Biochemist: The target is the anaerobic NTP reductase small subunit: MKILDYKSLDVLNGTGTRASIWLAGCSHQCKGCFSKSTWKWDGKTEEEIGLRKLVERDMNDSRIKRDGISLLGGDPFYERNLDALVDFLKWFRAEFPNKTVWLWTGYTREECLLEPRKNVIVTSLIDVLVDGKFVEELKDIDLKFRGSSNQRIIYLSNT

Our starting design is a 69-residue minibinder: SEGEERAIYALIRYLNQLFEEKDASQRLMHRLQEVVDDFRDGRMDEFYADLAELMKDFEEEMAAKAAAQ

Here is the predicted structure of the unmutated complex.
Amino acid sequence: MKILDYKSLDVLNGTGTRASIWLAGCSHQCKGCFSKSTWKWDGKTEEEIGLRKLVERDMNDSRIKRDGISLLGGDPFYERNLDALVDFLKWFRAEFPNKTVWLWTGYTREECLLEPRKNVIVTSLIDVLVDGKFVEELKDIDLKFRGSSNQRIIYLSNT
Amino acid sequence: SEGEERAIYALIRYLNQLFEEKDASQRLMHRLQEVVDDFRDGRMDEFYADLAELMKDFEEEMAAKAAAQ
Repeated sequence: MKILDYKSLDVLNGTGTRASIWLAGCSHQCKGCFSKSTWKWDGKTEEEIGLRKLVERDMNDSRIKRDGISLLGGDPFYERNLDALVDFLKWFRAEFPNKTVWLWTGYTREECLLEPRKNVIVTSLIDVLVDGKFVEELKDIDLKFRGSSNQRIIYLSNT
Repeated sequence: SEGEERAIYALIRYLNQLFEEKDASQRLMHRLQEVVDDFRDGRMDEFYADLAELMKDFEEEMAAKAAAQ
């Protein structure tokens, strides 16, 4: 997978305070998209940024406790991210079982369940899925965690 | 300094909790994120200026909400 940006202290993207990982690549090409620069699969590899070391540092930071990580950017589920994303999330869940994972995707939950790697992520590796494409006609700047009202916040670890 | 840094971390934690409790608008949350980014990137002059503006905007929003009730 390719990384556009890493934010060690994110108060905007998910509940509480989080570290956010902004992945490159997107095929949705939504009209009015705020992040057109994220459509190309262009960025740094996990190794180039030292992603796992950054995540370990921040998840263990006693000065301000992070509740977990957030996966955003273009689309984390862009085809070229998927293999590495599965491996990364398996590592994260093993190392930080008490931390939560939020993921934003332009695919619907139903679409995600049809692709094996997305299915594994949605059913076992994340806690909250924010699904759906940005739709300019449904834009609402006051929505929490979403850009347009068609998008859903799906709590996957609810019992 | 470490003392200042620790105080700023405590302040960021406090503001994030306060904004969540008061159901702050997404506009205010974006402004809070800018303040956080200034601090993390070492832009301290911008941090203090943006923090002052943030608190002013927060007070205005809270006053507007109170007036609407």

How does it sit on the target?

Structural biologist: Every structure and binding effect here is a computed prediction, not a measurement. Two binder helices lie against a site made mostly of loops. On helix 1, E5, Y9 and R13 gather around target R63 and I64, while N16 meets target V11 and G16. On helix 2, Q33 hydrogen-bonds to the backbone of target L9, V11 and L12, with M29, H30, L32 and V36 lying against the same stretch. Binder D37 and the loop residue D23 form salt bridges with target K7 and K144, respectively.

Biochemist: What does Q33L do to the strength of the complex?

Structural biologist: It weakens it greatly in the prediction. Leucine is close to glutamine in size but has no amide to hydrogen-bond with the target backbone, a likely reason for the loss. The variant cannot be placed reliably, so its contacts are unknown.

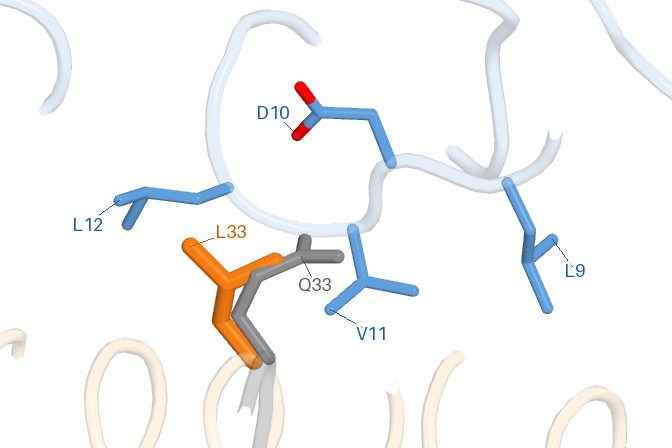
Q33L beside target L9, D10, V11 and L12, with the old side chain gray, the new one orange and target residues blue. Throughout, dashed lines are the polar contacts of just the one model drawn; a bond that most other predictions lack is treated as absent in the text.

Biochemist: Would swapping the running best for Q33K improve our hit?

Structural biologist: No, a large predicted setback. Lysine can donate hydrogen bonds, but it cannot accept them as glutamine does, and it brings a charge. Polarity alone seems insufficient, though no dependable pose emerges to show why.

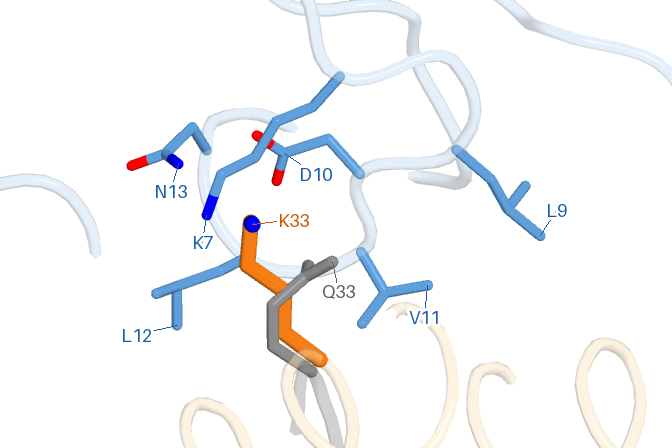
Q33K, overlaid on the earlier design's pose, with target K7 and L9 through N13.

Biochemist: Is binding diminished in the Y9W variant?

Structural biologist: Yes, predicted binding is diminished. Binder Y9 rests against target R63 and I64 and hydrogen-bonds to that arginine. Tryptophan stays aromatic but is bulkier and lacks the hydroxyl, so it may fit less well. Its placement is uncertain.

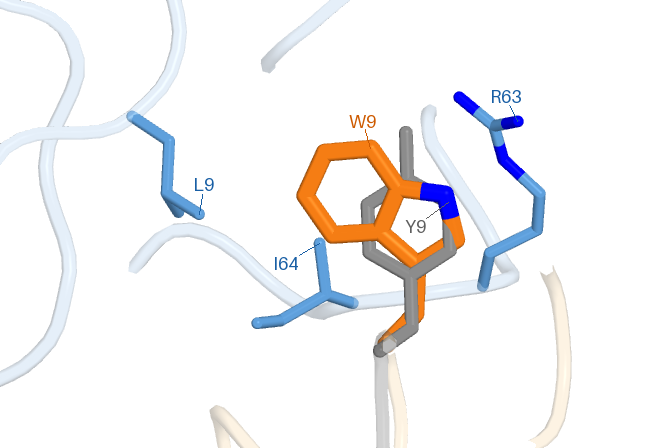
Y9W with target L9, R63 and I64.

Biochemist: What does a smaller ring, Y9H, do to the complex?

Structural biologist: It is expected to weaken it severely. Again the pose is unresolved, but the smaller, more polar histidine probably covers less of target I64 and the hydrocarbon stem of target R63.

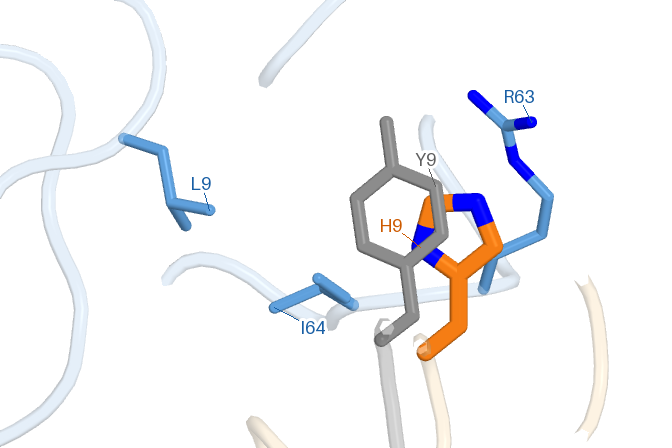
Y9H with target L9, R63 and I64.

Biochemist: Would I12Y make a better hit?

Structural biologist: No, it is computed to be far worse. Binder I12, on helix 1, only grazes target L9 and I64. Light contact need not mean room for a tyrosine, although without a trustworthy pose, crowding remains a guess.

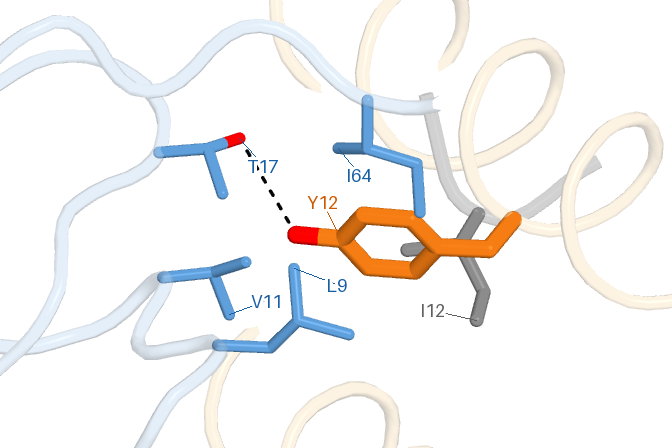
I12Y with target L9, V11, T17 and I64.

Biochemist: Does R13Y diminish binding?

Structural biologist: No, predicted binding is greatly enhanced, and this becomes the running best. The arginine lies against target I64 and hydrogen-bonds to the backbone of target R63. Tyrosine gives up that bond but keeps the isoleucine contact. A neutral ring plausibly suits this hydrophobic spot, flanked by target R63 and K65, better than another positive charge.

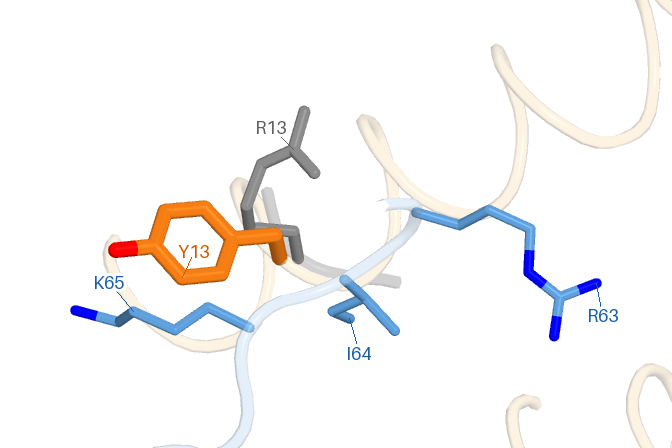
R13Y with target R63, I64 and K65.

Biochemist: What does adding E34K do to the strength of the complex?

Structural biologist: It strengthens the modelled complex and is carried forward with R13Y. Neither glutamate nor lysine at this helix 2 position keeps a contact with the target, so the contacts do not explain the gain.

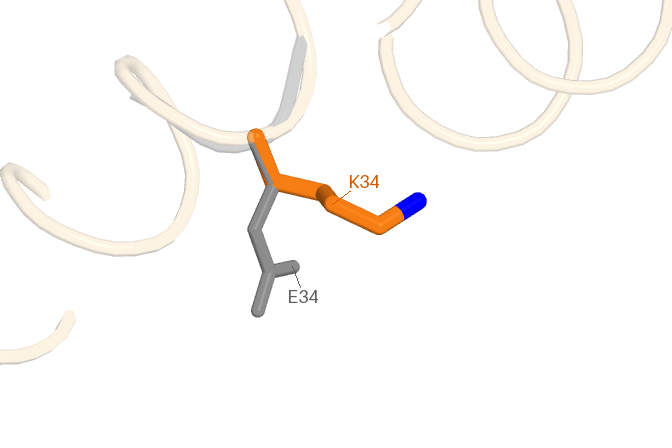
E34K, with no target residue near enough to draw.

Biochemist: Would the Q26F variant improve on the running best?

Structural biologist: No, a predicted setback. Binder Q26, on helix 2, lies along target D142, L143 and K144. Phenylalanine meets target L12 instead, and binder M29 loses touch with target V11. The new hydrophobic contact apparently does not repay leaving a largely polar loop.

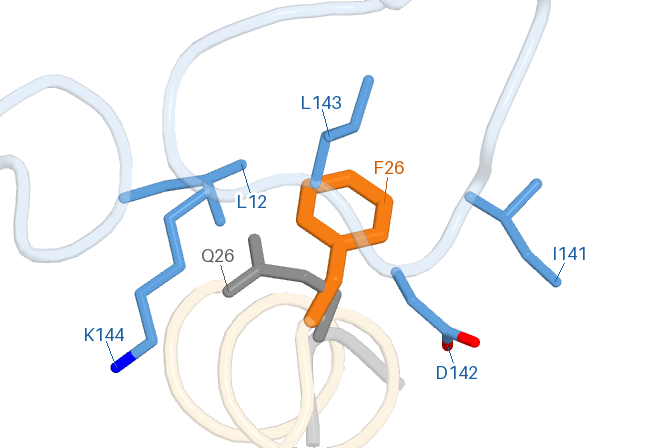
Q26F with target L12 and I141 through K144.

Biochemist: Is binding diminished with Y9M?

Structural biologist: Yes, sharply, by the prediction. Methionine still touches target R63 and I64, but binder I12, D37 and R40 lose their respective interactions with target I64, K7 and S8. Binder N16 gains a hydrogen bond to target T17. A flexible chain may seat the binder differently from a rigid ring.

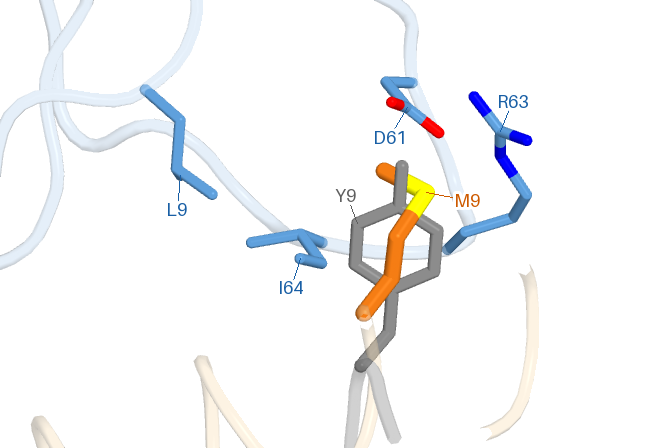
Y9M with target L9, D61, R63 and I64.

Biochemist: How does Q33V affect the complex?

Structural biologist: It is predicted to be much weaker, with no reliable pose. In the running best, Q33 bonds to the backbone of target L9 and V11. Valine is short and nonpolar, and its result joins those of leucine and lysine in pointing to a need for the amide.

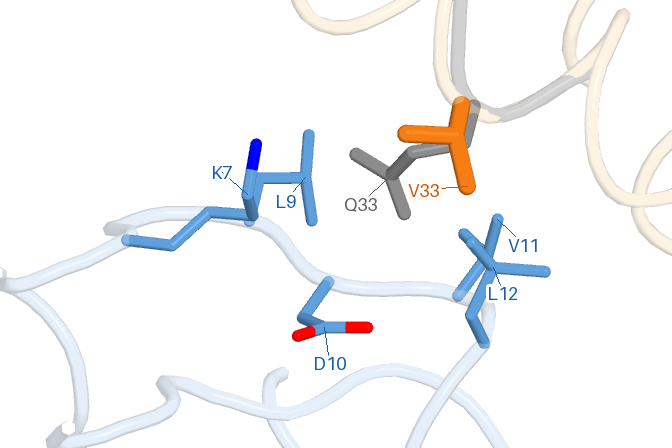
Q33V, overlaid on the earlier design's pose, with target K7 and L9 through L12.

Biochemist: Would taking N16V improve our hit?

Structural biologist: Yes, a predicted improvement, and it joins R13Y/E34K in the running best. Valine forfeits asparagine's hydrogen bond to the backbone of target G16 but nestles against target V11, G16 and T17. Binder Y13 also reaches target K65 and Q33 reaches target K7, while M29 leaves target V11. Close nonpolar packing seems worth more here than the bond.

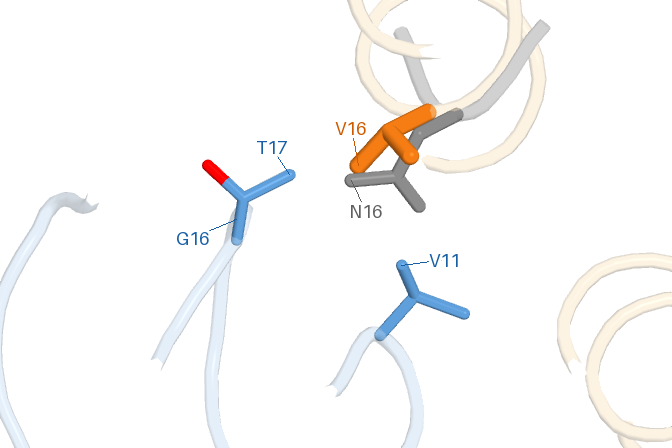
N16V with target V11, G16 and T17.

Biochemist: Is binding reduced in the D37W variant?

Structural biologist: Yes, computed binding falls steeply. The salt bridge from helix 2 to target K7 gives way to a glancing contact, and binder R40 loses its hydrogen bond to target S8. Aromatic bulk appears a poor substitute for a complementary charge.

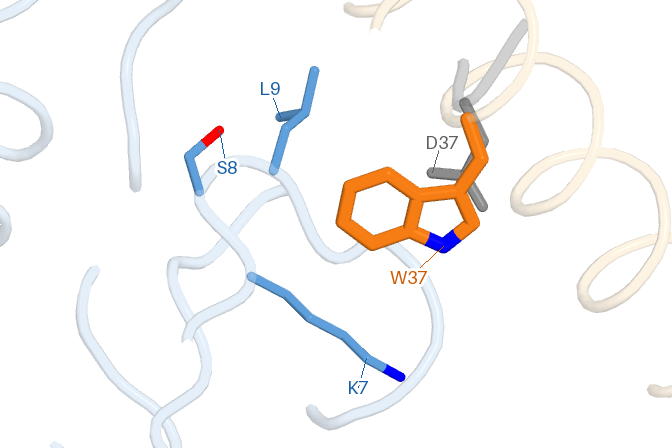
D37W with target K7, S8 and L9.

Biochemist: What does D45E do to the strength of the complex?

Structural biologist: Nothing notable is predicted, so the running best keeps D45. This helix 3 mutation preserves the charge, and neither side chain steadily engages the target.

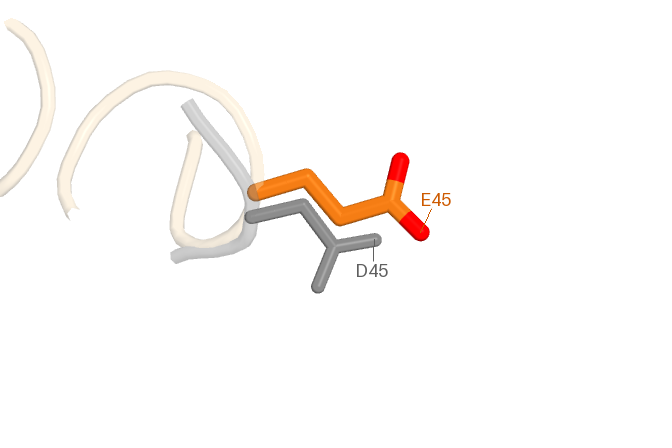
D45E, with no target residue near enough to draw.

Biochemist: Would switching to E20H be an improvement?

Structural biologist: No, a major setback in the model. Binder E20, on helix 1, touches target T15 and hydrogen-bonds to the backbone of target G16. Histidine maintains neither contact, suggesting that glutamate's reach and hydrogen-bond-accepting carboxylate suit this loop.

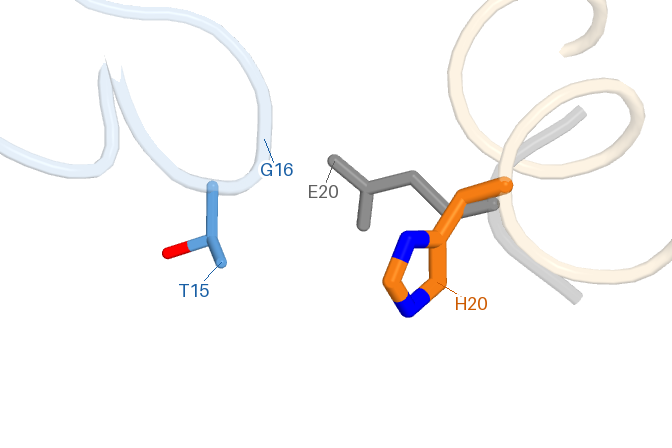
E20H with target T15 and G16.

Biochemist: Does binding diminish with E5Y?

Structural biologist: Yes, a large drop is predicted. The salt bridge to target R63 disappears, and tyrosine finds no lasting partner. Binder Y13 also loses target I64, and Q33 and D37 lose their interactions with target K7. The charge pair may help position the wider interface.

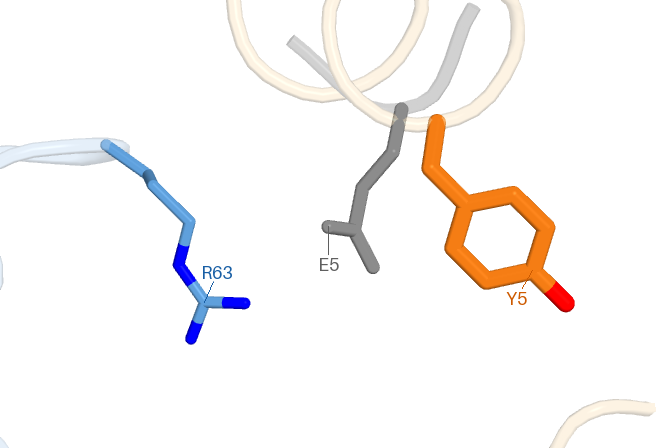
E5Y with target R63.

Biochemist: What does A24H do to the complex?

Structural biologist: It weakens the predicted complex considerably. Alanine and histidine in this binder loop both just brush target K144, so the contacts leave the result unexplained.

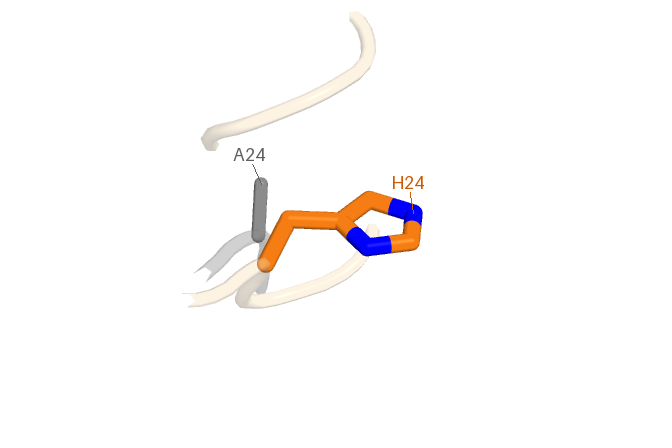
A24H, with no target residue near enough to draw.

Biochemist: Would L32E serve us better than the running best?

Structural biologist: No, it is expected to bind far less well. Glutamate on helix 2 still meets target V11, but putting a charge against that hydrophobic side chain probably costs it favorable hydration. The salt bridge from binder D37 to target K7 also goes. Regained hydrogen bonds, from Y9 to target R63 and from Q33 to the backbone of target L12, do not compensate.

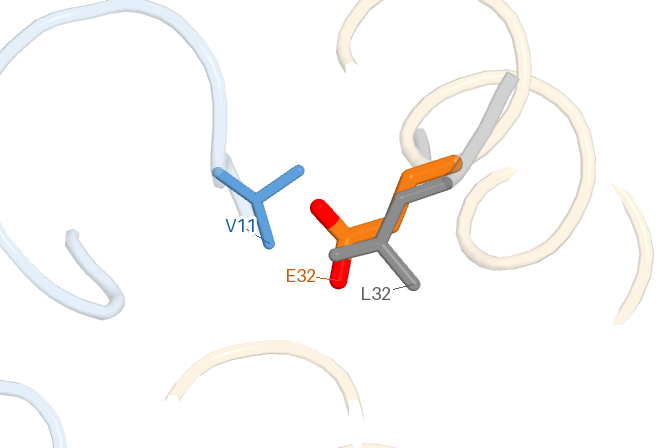
L32E with target V11.

Biochemist: Is binding diminished in the Y9Q variant?

Structural biologist: Yes, heavily, according to the prediction. Glutamine keeps contact with target R63 and I64, yet binder I12 and Y13 both come away from that isoleucine. Taken with tryptophan, histidine and methionine, this suggests that tyrosine's particular size and shape matter. Its hydrogen bond is a less likely explanation, since the running best lacks it.

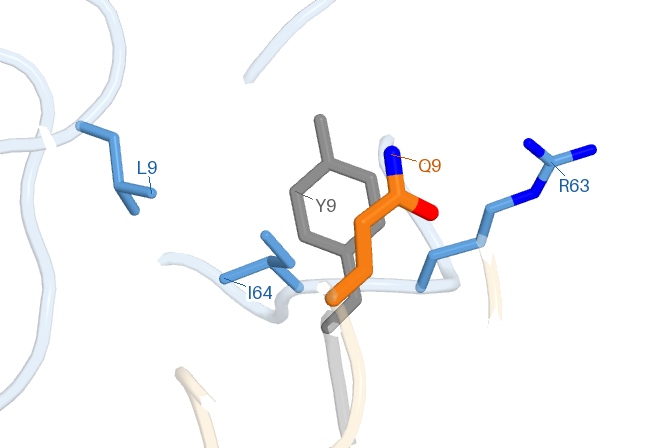
Y9Q with target L9, R63 and I64.

Biochemist: Which design comes out best overall?

Structural biologist: R13Y/N16V/E34K, which has a confidently modelled interface and is predicted to bind far better than the start: SEGEERAIYALIYYLVQLFEEKDASQRLMHRLQKVVDDFRDGRMDEFYADLAELMKDFEEEMAAKAAAQ

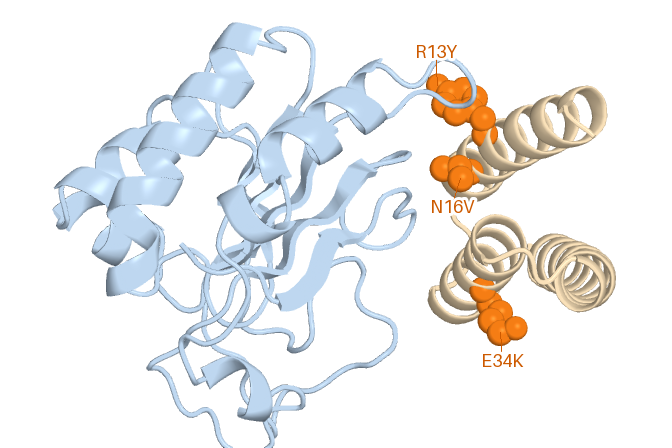
The whole final complex, with the target pale blue, the binder pale orange and the R13Y/N16V/E34K side chains as orange spheres.

Biochemist: So what does this target want from a binder?

Structural biologist: The predictions favor covering two hydrophobic patches. Around target I64, they favor tyrosines at binder positions 9 and 13, with isoleucine at 12. Around target V11, they favor valine at binder position 16 and leucine at 32, with glutamine at 33 bonding to the target backbone.

Around those patches, they favor matched polar partners: binder E5 for target R63, D37 for target K7, E20 for the backbone of target G16, and Q26 along target D142 to K144. Binder D23 also pairs with target K144, though no trial tests it. Lysine at binder position 34 helps for reasons the contacts do not reveal.

They argue against trading those acids for rings, replacing Y9 or Q33, putting an acid at binder position 32, or introducing rings at 12, 24 or 26. Hydrogen bonds need judging one by one: those from binder positions 20 and 33 look worth keeping, while at 13 and 16 the predictions favor side chains that give up the bond and rely on packing.